Designing a minibinder against an actinomycete NUDIX hydrolase

A surface made mostly of loops poses an awkward chemical problem. Its exposed backbone groups and polar side chains are comfortable in water, so a binder that covers them must replace their hydrogen bonds while also fitting the prolines and aromatic rings in between. Here that surface belongs to a NUDIX hydrolase from Actinomycetota, and the binder is a helical protein of 92 residues.

Target sequence: MSRDRSPAPGTAATAPVSTCAVAVDVALLTVREGRLQLLLVHPDAGPYTSQWALPGRRVRDDESLDDTAHRALRELAGLRAPDARLEQLRTYGDPSRDPRGRVVSVAYLALTPTVESVVDGGPLADGRAAFFDVGALAGGGGPPLAYDHDRIVPDAIERARSKLEYTALATAFVAEPFTLGELRRVYEAVWGVDLDAANFRRKVVSARDFVVEVEGTAAPGPEGGRPAKRYRRGRASRLHPAMLRP

Starting design: MTEEEKEELEKELEKAAYPYDKQLLKIENDNSNDYEKKYKDFKKILKGLEKVKKEAEKSGVFDEKNMKGLEWAIALAKEAVKKAKKKIEEQK

All structures and outcomes here are computed predictions, and real binding may differ. Each variant is built on the working design, the best one so far. At first this is the starting design, which cannot be placed on the target with confidence.

1. Relative to the working design, mutating lysine 65 to glutamate is predicted to weaken binding. This reverses a charge on the binder's third helix, but neither version has a reliable pose, so no contact explains the loss. Lys65 stays.

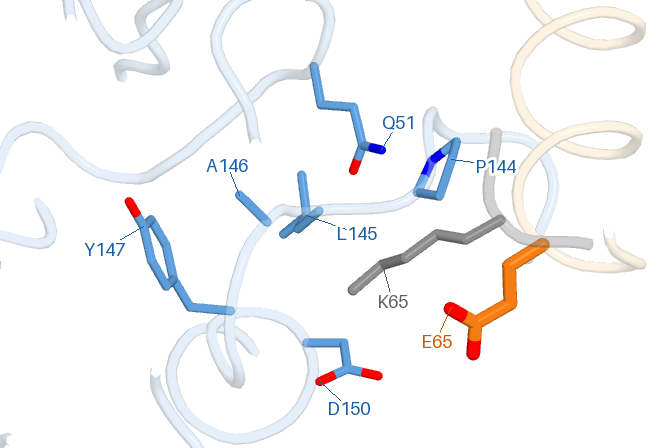
Lysine 65 to glutamate, with the old side chain gray, the new one orange and target residues, including Gln51, Tyr147 and Asp150, blue. Only one of the repeated predictions is pictured each time, with dashes for its possible hydrogen bonds; the discussion ignores those that don't recur across predictions.

2. With lysine 22 to aspartate, the prediction is for poorer binding. This charge reversal lies on the first helix, and the binder's placement remains too uncertain to interpret. Lys22 is kept.

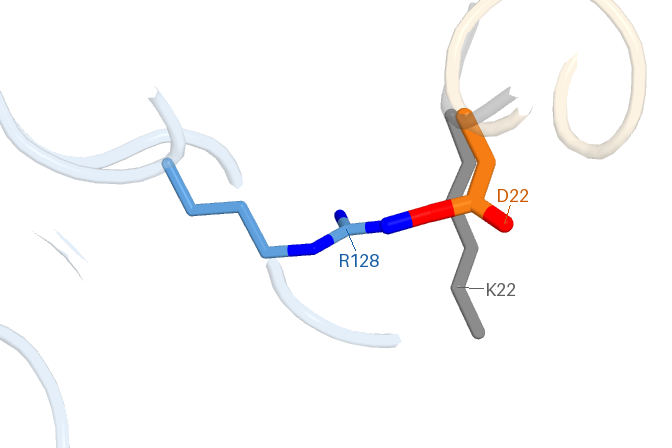
Lysine 22 to aspartate near target Arg128, with the old binder laid onto the new pose.

3. What tyrosine 18 to leucine does is leave predicted binding about where it was. The leucine, on the first helix, rests against target His42, but this nonpolar contact brings no clear advantage, and the mutation is not adopted.

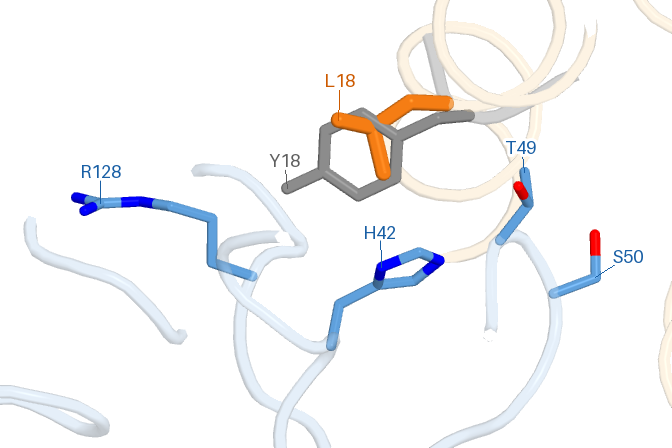
Tyrosine 18 to leucine, with target His42, Thr49, Ser50 and Arg128.

4. For lysine 22 to aspartate, asparagine 66 to threonine and glycine 69 to alanine together, predicted binding goes down. The changes span the first and third helices and yield no dependable pose. Asp22 is unfavorable alone, and the other two fail to rescue it. All are dropped.

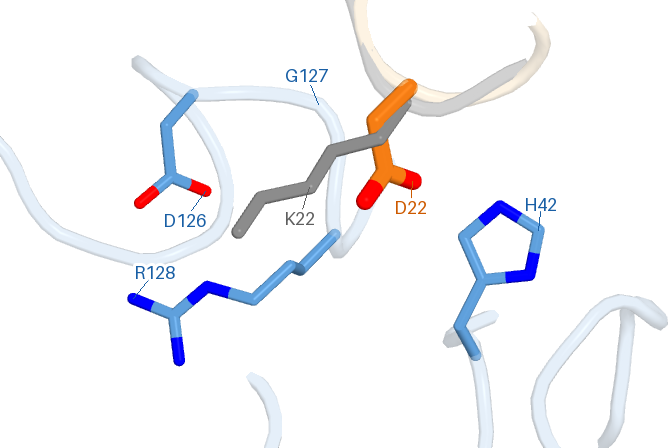
Lysine 22 to aspartate, with target His42, Asp126, Gly127 and Arg128.

5. Put simply, changing aspartate 21 to histidine, lysine 26 to histidine and tryptophan 72 to valine is expected to loosen binding. The first helix loses two charged side chains and the third a large ring, but without a trustworthy pose the cause is unclear. None is retained.

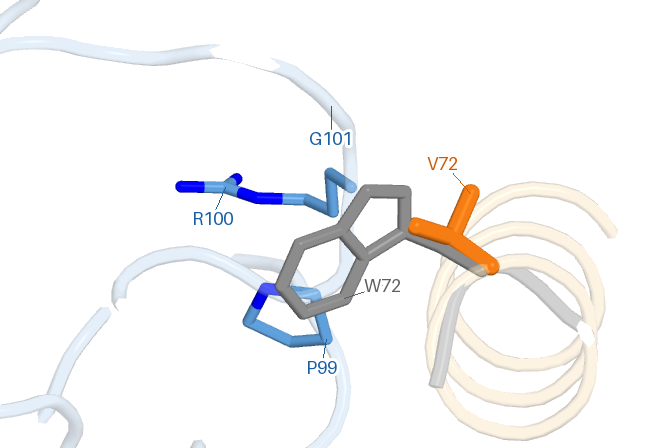
Tryptophan 72 to valine near target Pro99, Arg100 and Gly101, with the old binder laid onto the new pose.

6. Think of lysine 26 to aspartate, glutamate 71 to isoleucine and tryptophan 72 to lysine as a predicted step down in binding. The binder again loses Trp72, though never in isolation, and there are no reliable contacts to consult. The starting design stands.

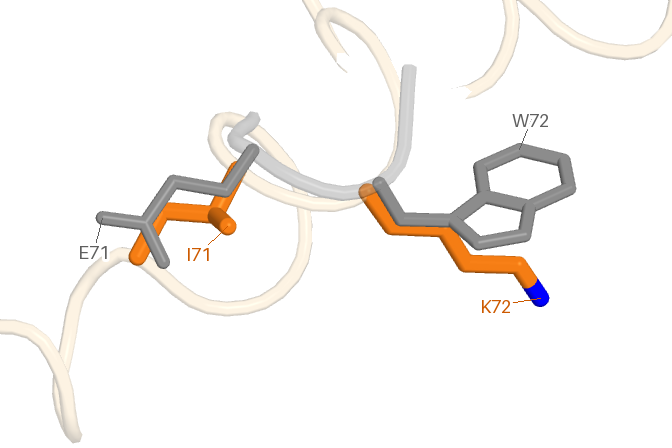
Tryptophan 72 to lysine and glutamate 71 to isoleucine, with the old binder laid onto the new pose and no target residue close enough to draw.

7. Compared with the working design, the variant taking aspartate 21 to glutamate, lysine 22 to aspartate and glycine 69 to alanine is predicted to bind worse. That agrees with the other Asp22 variants, although the unresolved pose offers no structural reason. It is set aside.

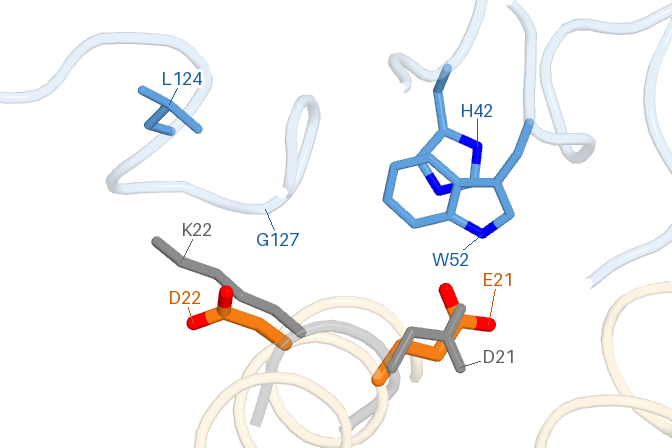
Lysine 22 to aspartate and aspartate 21 to glutamate near target His42, Trp52, Leu124 and Gly127, with the old binder laid onto the new pose.

8. With tyrosine 18 to glutamine, the prediction is for better binding. Gln18 lies against target His42 and hydrogen bonds to the backbone of target Pro43 and Asp44. Leucine also reaches His42 without benefit, so the amide's hydrogen bonds plausibly make the difference. Gln18 enters the working design.

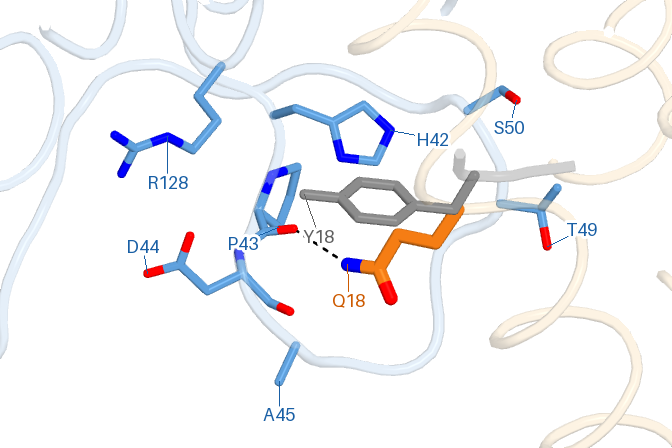
Tyrosine 18 to glutamine, with target residues including His42, Pro43 and Asp44.

9. What glutamate 14 to histidine, aspartate 21 to phenylalanine and leucine 25 to arginine do together is greatly boost predicted binding. All three lie along one face of the first helix, and the pose shifts. Where Glu14 simply rests on target Pro47, His14 packs against Pro47 and Tyr48 and hydrogen bonds to the backbone of Pro47 and Ser50 and to the Ser50 side chain. Phe21 gives up the aspartate's hydrogen bonds to target His42, Ser50 and Trp52, instead laying its ring against His42 and Ser50. Arg25 trades the leucine's contact with target Trp52 for packing on Ala130 and Phe132 and a hydrogen bond to the Phe131 backbone. Elsewhere, binder Asp63 engages target Tyr48, binder Lys65 leaves target Gln51, Pro144 and Leu145, and binder Lys22 approaches the like charge of target Arg128. The gain cannot be assigned to one mutation, and all three are carried forward.

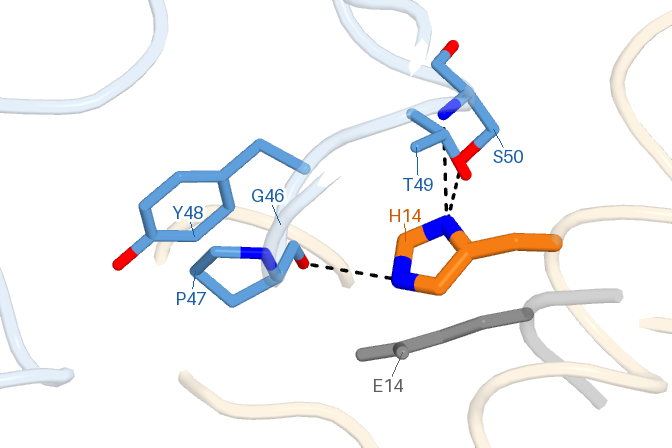
Glutamate 14 to histidine, with target residues Gly46 through Ser50.

10. For proline 19 to glutamate, predicted binding falls sharply. Pro19 has no persistent contact with the target, yet replacing it leaves the binder without a reliable pose. The proline may shape the first helix so that its neighbors meet the target, or the new charge may be unwelcome; the contacts do not say. Pro19 stays.

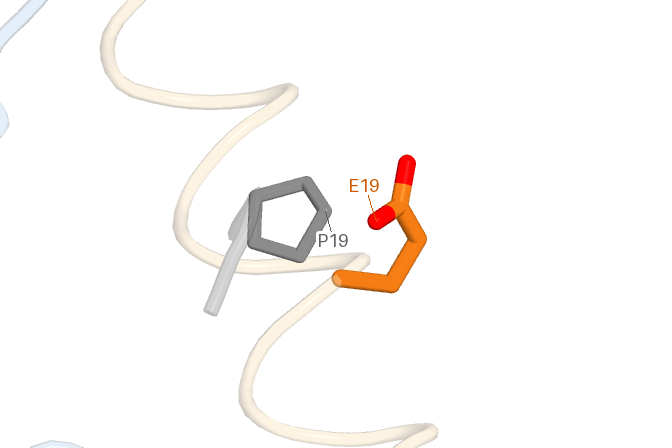
Proline 19 to glutamate, with no target residue close enough to draw.

11. In short, changing histidine 14 to aspartate, glutamine 18 to tyrosine and glutamate 89 to lysine is expected to make binding much weaker. Asp14 hydrogen bonds to target Thr49 and Ser50 but loses the histidine's hold on Pro47 and Tyr48. Tyr18 replaces the glutamine's hydrogen bond, now to the target Thr49 backbone, with packing on His42 and Thr49. Position 89, on the third helix, makes no lasting contact either way. Binder Arg25 also lets go of target Ala130 and Phe131, and new contacts from binder Lys65 and Trp72 apparently do not compensate. The variant is discarded.

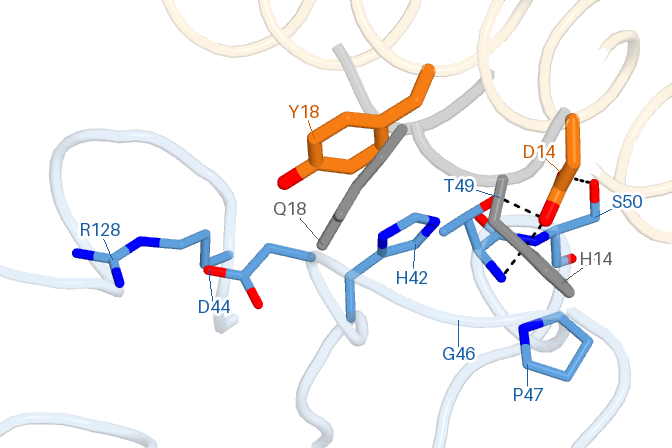
Histidine 14 to aspartate and glutamine 18 to tyrosine, with target residues including His42, Pro47, Thr49 and Ser50.

12. Think of glutamine 18 to tyrosine, on its own, as a predicted upgrade to binding. The ring forgoes the backbone hydrogen bond to target Thr49 and settles against His42 and Ser50. Binder Lys22 leaves target Arg128 and hydrogen bonds to the Asp126 backbone, which may relieve repulsion, while binder Asn66 loses a hydrogen bond to target Gln51. The original tyrosine is thus restored and kept, its value evidently dependent on its neighbors and the pose. This also makes Asp14 the likeliest cause of the previous loss.

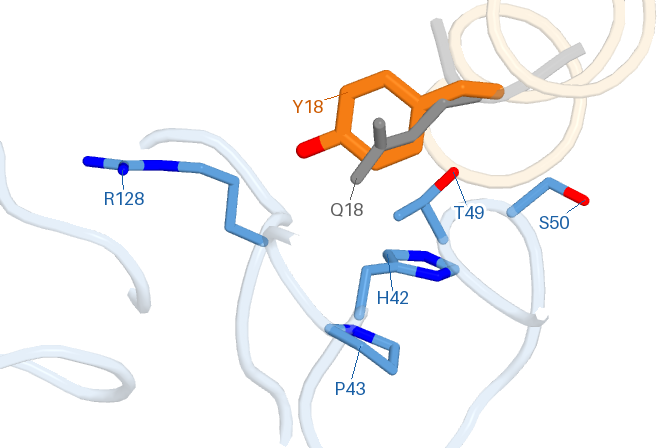
Glutamine 18 to tyrosine, with target residues including His42, Ser50 and Arg128.

13. Relative to the working design, arginine 25 to valine is predicted to bind far worse. Arg25 now lies along target Trp52, Ala130 and Phe132 and hydrogen bonds to the Phe131 backbone. Valine, short and without a polar tip, reaches only Trp52 and Gly127. The pose shifts, binder His14 loses target Ser50, and binder Lys22 returns to target Arg128. The arginine, which is retained, seems to hold the whole helix in register.

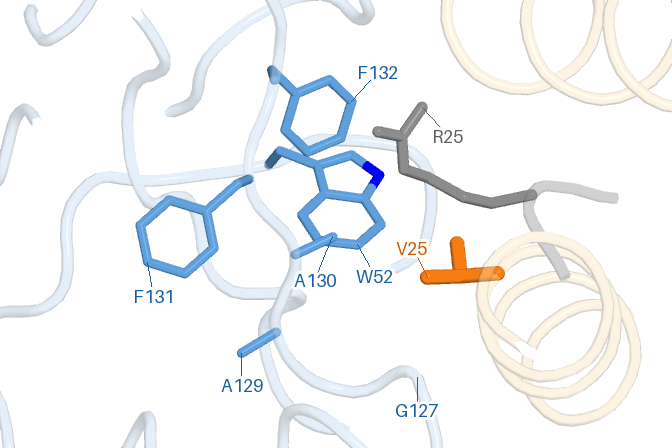
Arginine 25 to valine, with target residues including Trp52, Ala130, Phe131 and Phe132.

14. With glutamine 23 to aspartate, the prediction is for much the same binding. Neither side chain steadily touches the target from this position on the first helix, which probably explains why the charge is tolerated. Gln23 remains.

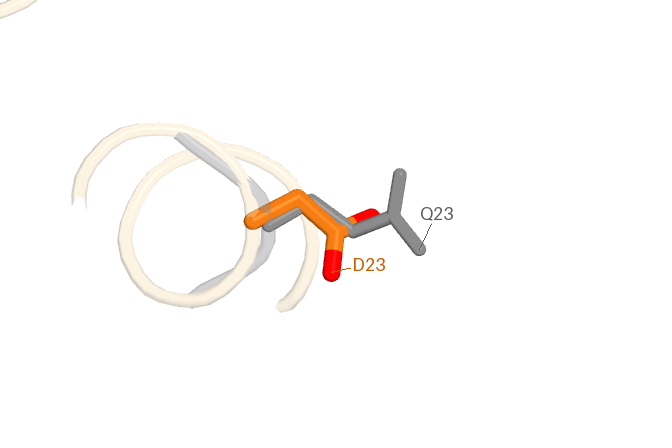
Glutamine 23 to aspartate, with no target residue close enough to draw.

15. What lysine 26 to arginine does is leave computed binding essentially unchanged. The lysine has no stable partner, and the arginine only grazes target Asp126 from the first helix. A salt bridge appears between binder Lys65 and target Asp150 without evident benefit. Lys26 stays.

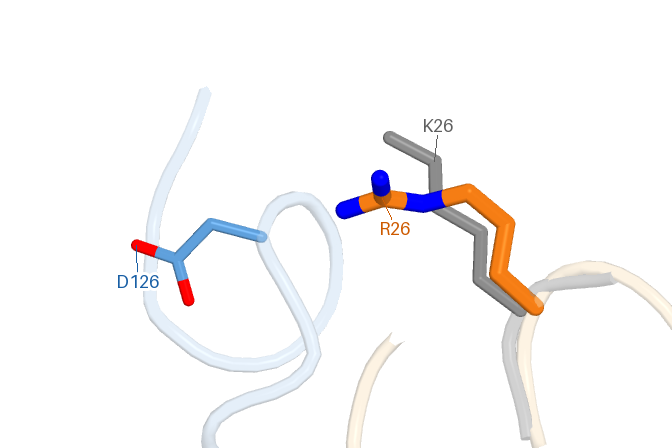
Lysine 26 to arginine, with target Asp126.

16. For histidine 14 to glutamine, arginine 25 to leucine and aspartate 63 to serine, predicted binding drops steeply. The variant replaces the side chains that hold the target's Pro47 to Ser50 loop and Ala130 to Phe132 strand, along with the binder loop residue that hydrogen bonds to target Tyr48. No convincing pose survives. Losing Arg25 probably contributes, given the valine result, but the shares cannot be separated. None is adopted.

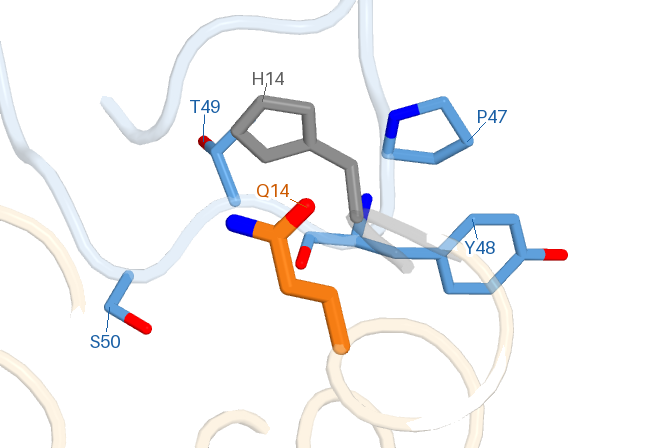
Histidine 14 to glutamine, with target Pro47, Tyr48, Thr49 and Ser50.

17. Put simply, proline 19 to glutamate, now beside binder Tyr18, is expected to loosen binding severely. The pose again becomes uncertain although the proline has no steady target partner. The same result with either neighbor at position 18 is consistent with an indirect, structural role, and Pro19 is kept.

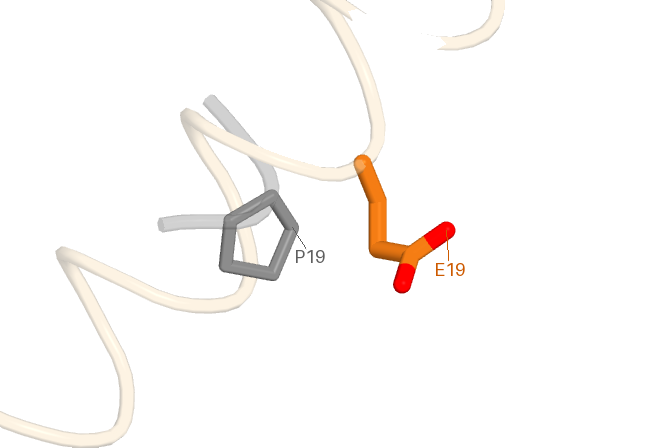
Proline 19 to glutamate, with no target residue near enough to show.

18. Think of tryptophan 72 to tyrosine as a predicted downgrade to binding. From the third helix, both rings cover target Gly142, Pro143 and Pro144, but tyrosine keeps the backbone hydrogen bond to Gly141 while losing the one to Gly142. Binder Lys65 gains a salt bridge to target Asp150, and binder Asn66 a hydrogen bond to target Gln51, without making up the difference. The broader indole probably suits this loop better, and Trp72 stays.

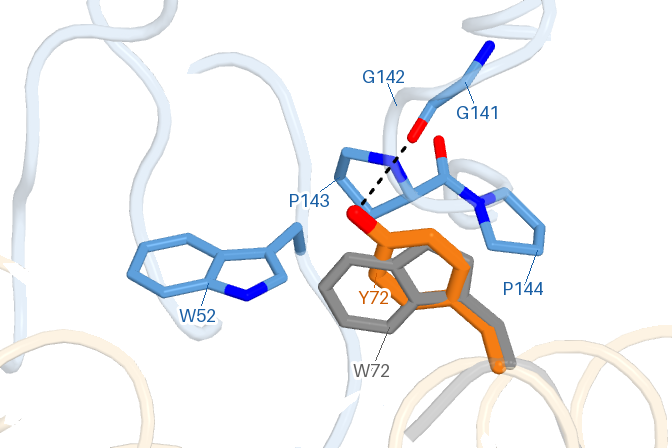
Tryptophan 72 to tyrosine, with target Trp52 and Gly141 through Pro144.

The best design overall is variant 12, which has a confidently modelled interface and is predicted to bind far better than the start. It differs from the start only by glutamate 14 to histidine, aspartate 21 to phenylalanine and leucine 25 to arginine.

Final design: MTEEEKEELEKELHKAAYPYFKQLRKIENDNSNDYEKKYKDFKKILKGLEKVKKEAEKSGVFDEKNMKGLEWAIALAKEAVKKAKKKIEEQK

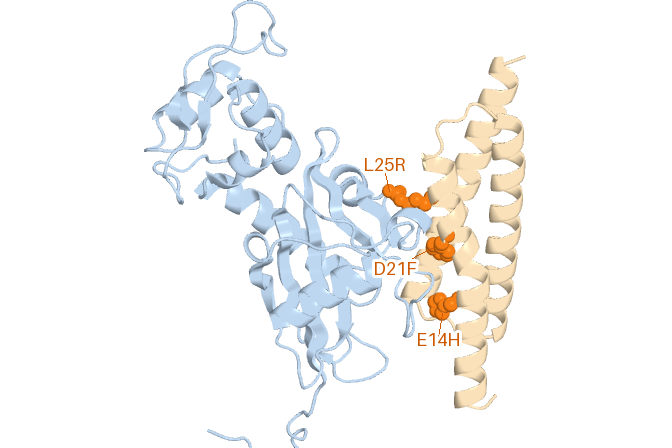
The whole final complex, with the target pale blue, the binder pale orange and side chains that differ from the start as orange spheres.

For this target, the predictions favor side chains that combine packing with hydrogen bonds to exposed backbone. On the binder's first helix, that means histidine at 14 for the target's Pro47 to Ser50 loop, aromatic rings at 18 and 21 together against target His42 and Ser50, lysine at 22 for the target Asp126 backbone, and the long reach and polar tip of arginine at 25 for the target's Ala130 to Phe132 strand. Binder Asp63, Lys65 and Asn66 gather around target Tyr48, with Lys65 also holding target Tyr147. Binder Lys68 rests on target Pro144, and tryptophan at 72 covers the target's Gly141 to Pro144 loop.

The predictions disfavor a short nonpolar residue at 25, the smaller tyrosine ring at 72, glutamate in place of Pro19 and probably aspartate at 14. Acidic residues at 22 and 65 also fare poorly, though only tested before the pose settles. The changes tried at 23 and 26 offer little, and a preference found in one pose, as at position 18, deserves retesting once its neighbors change.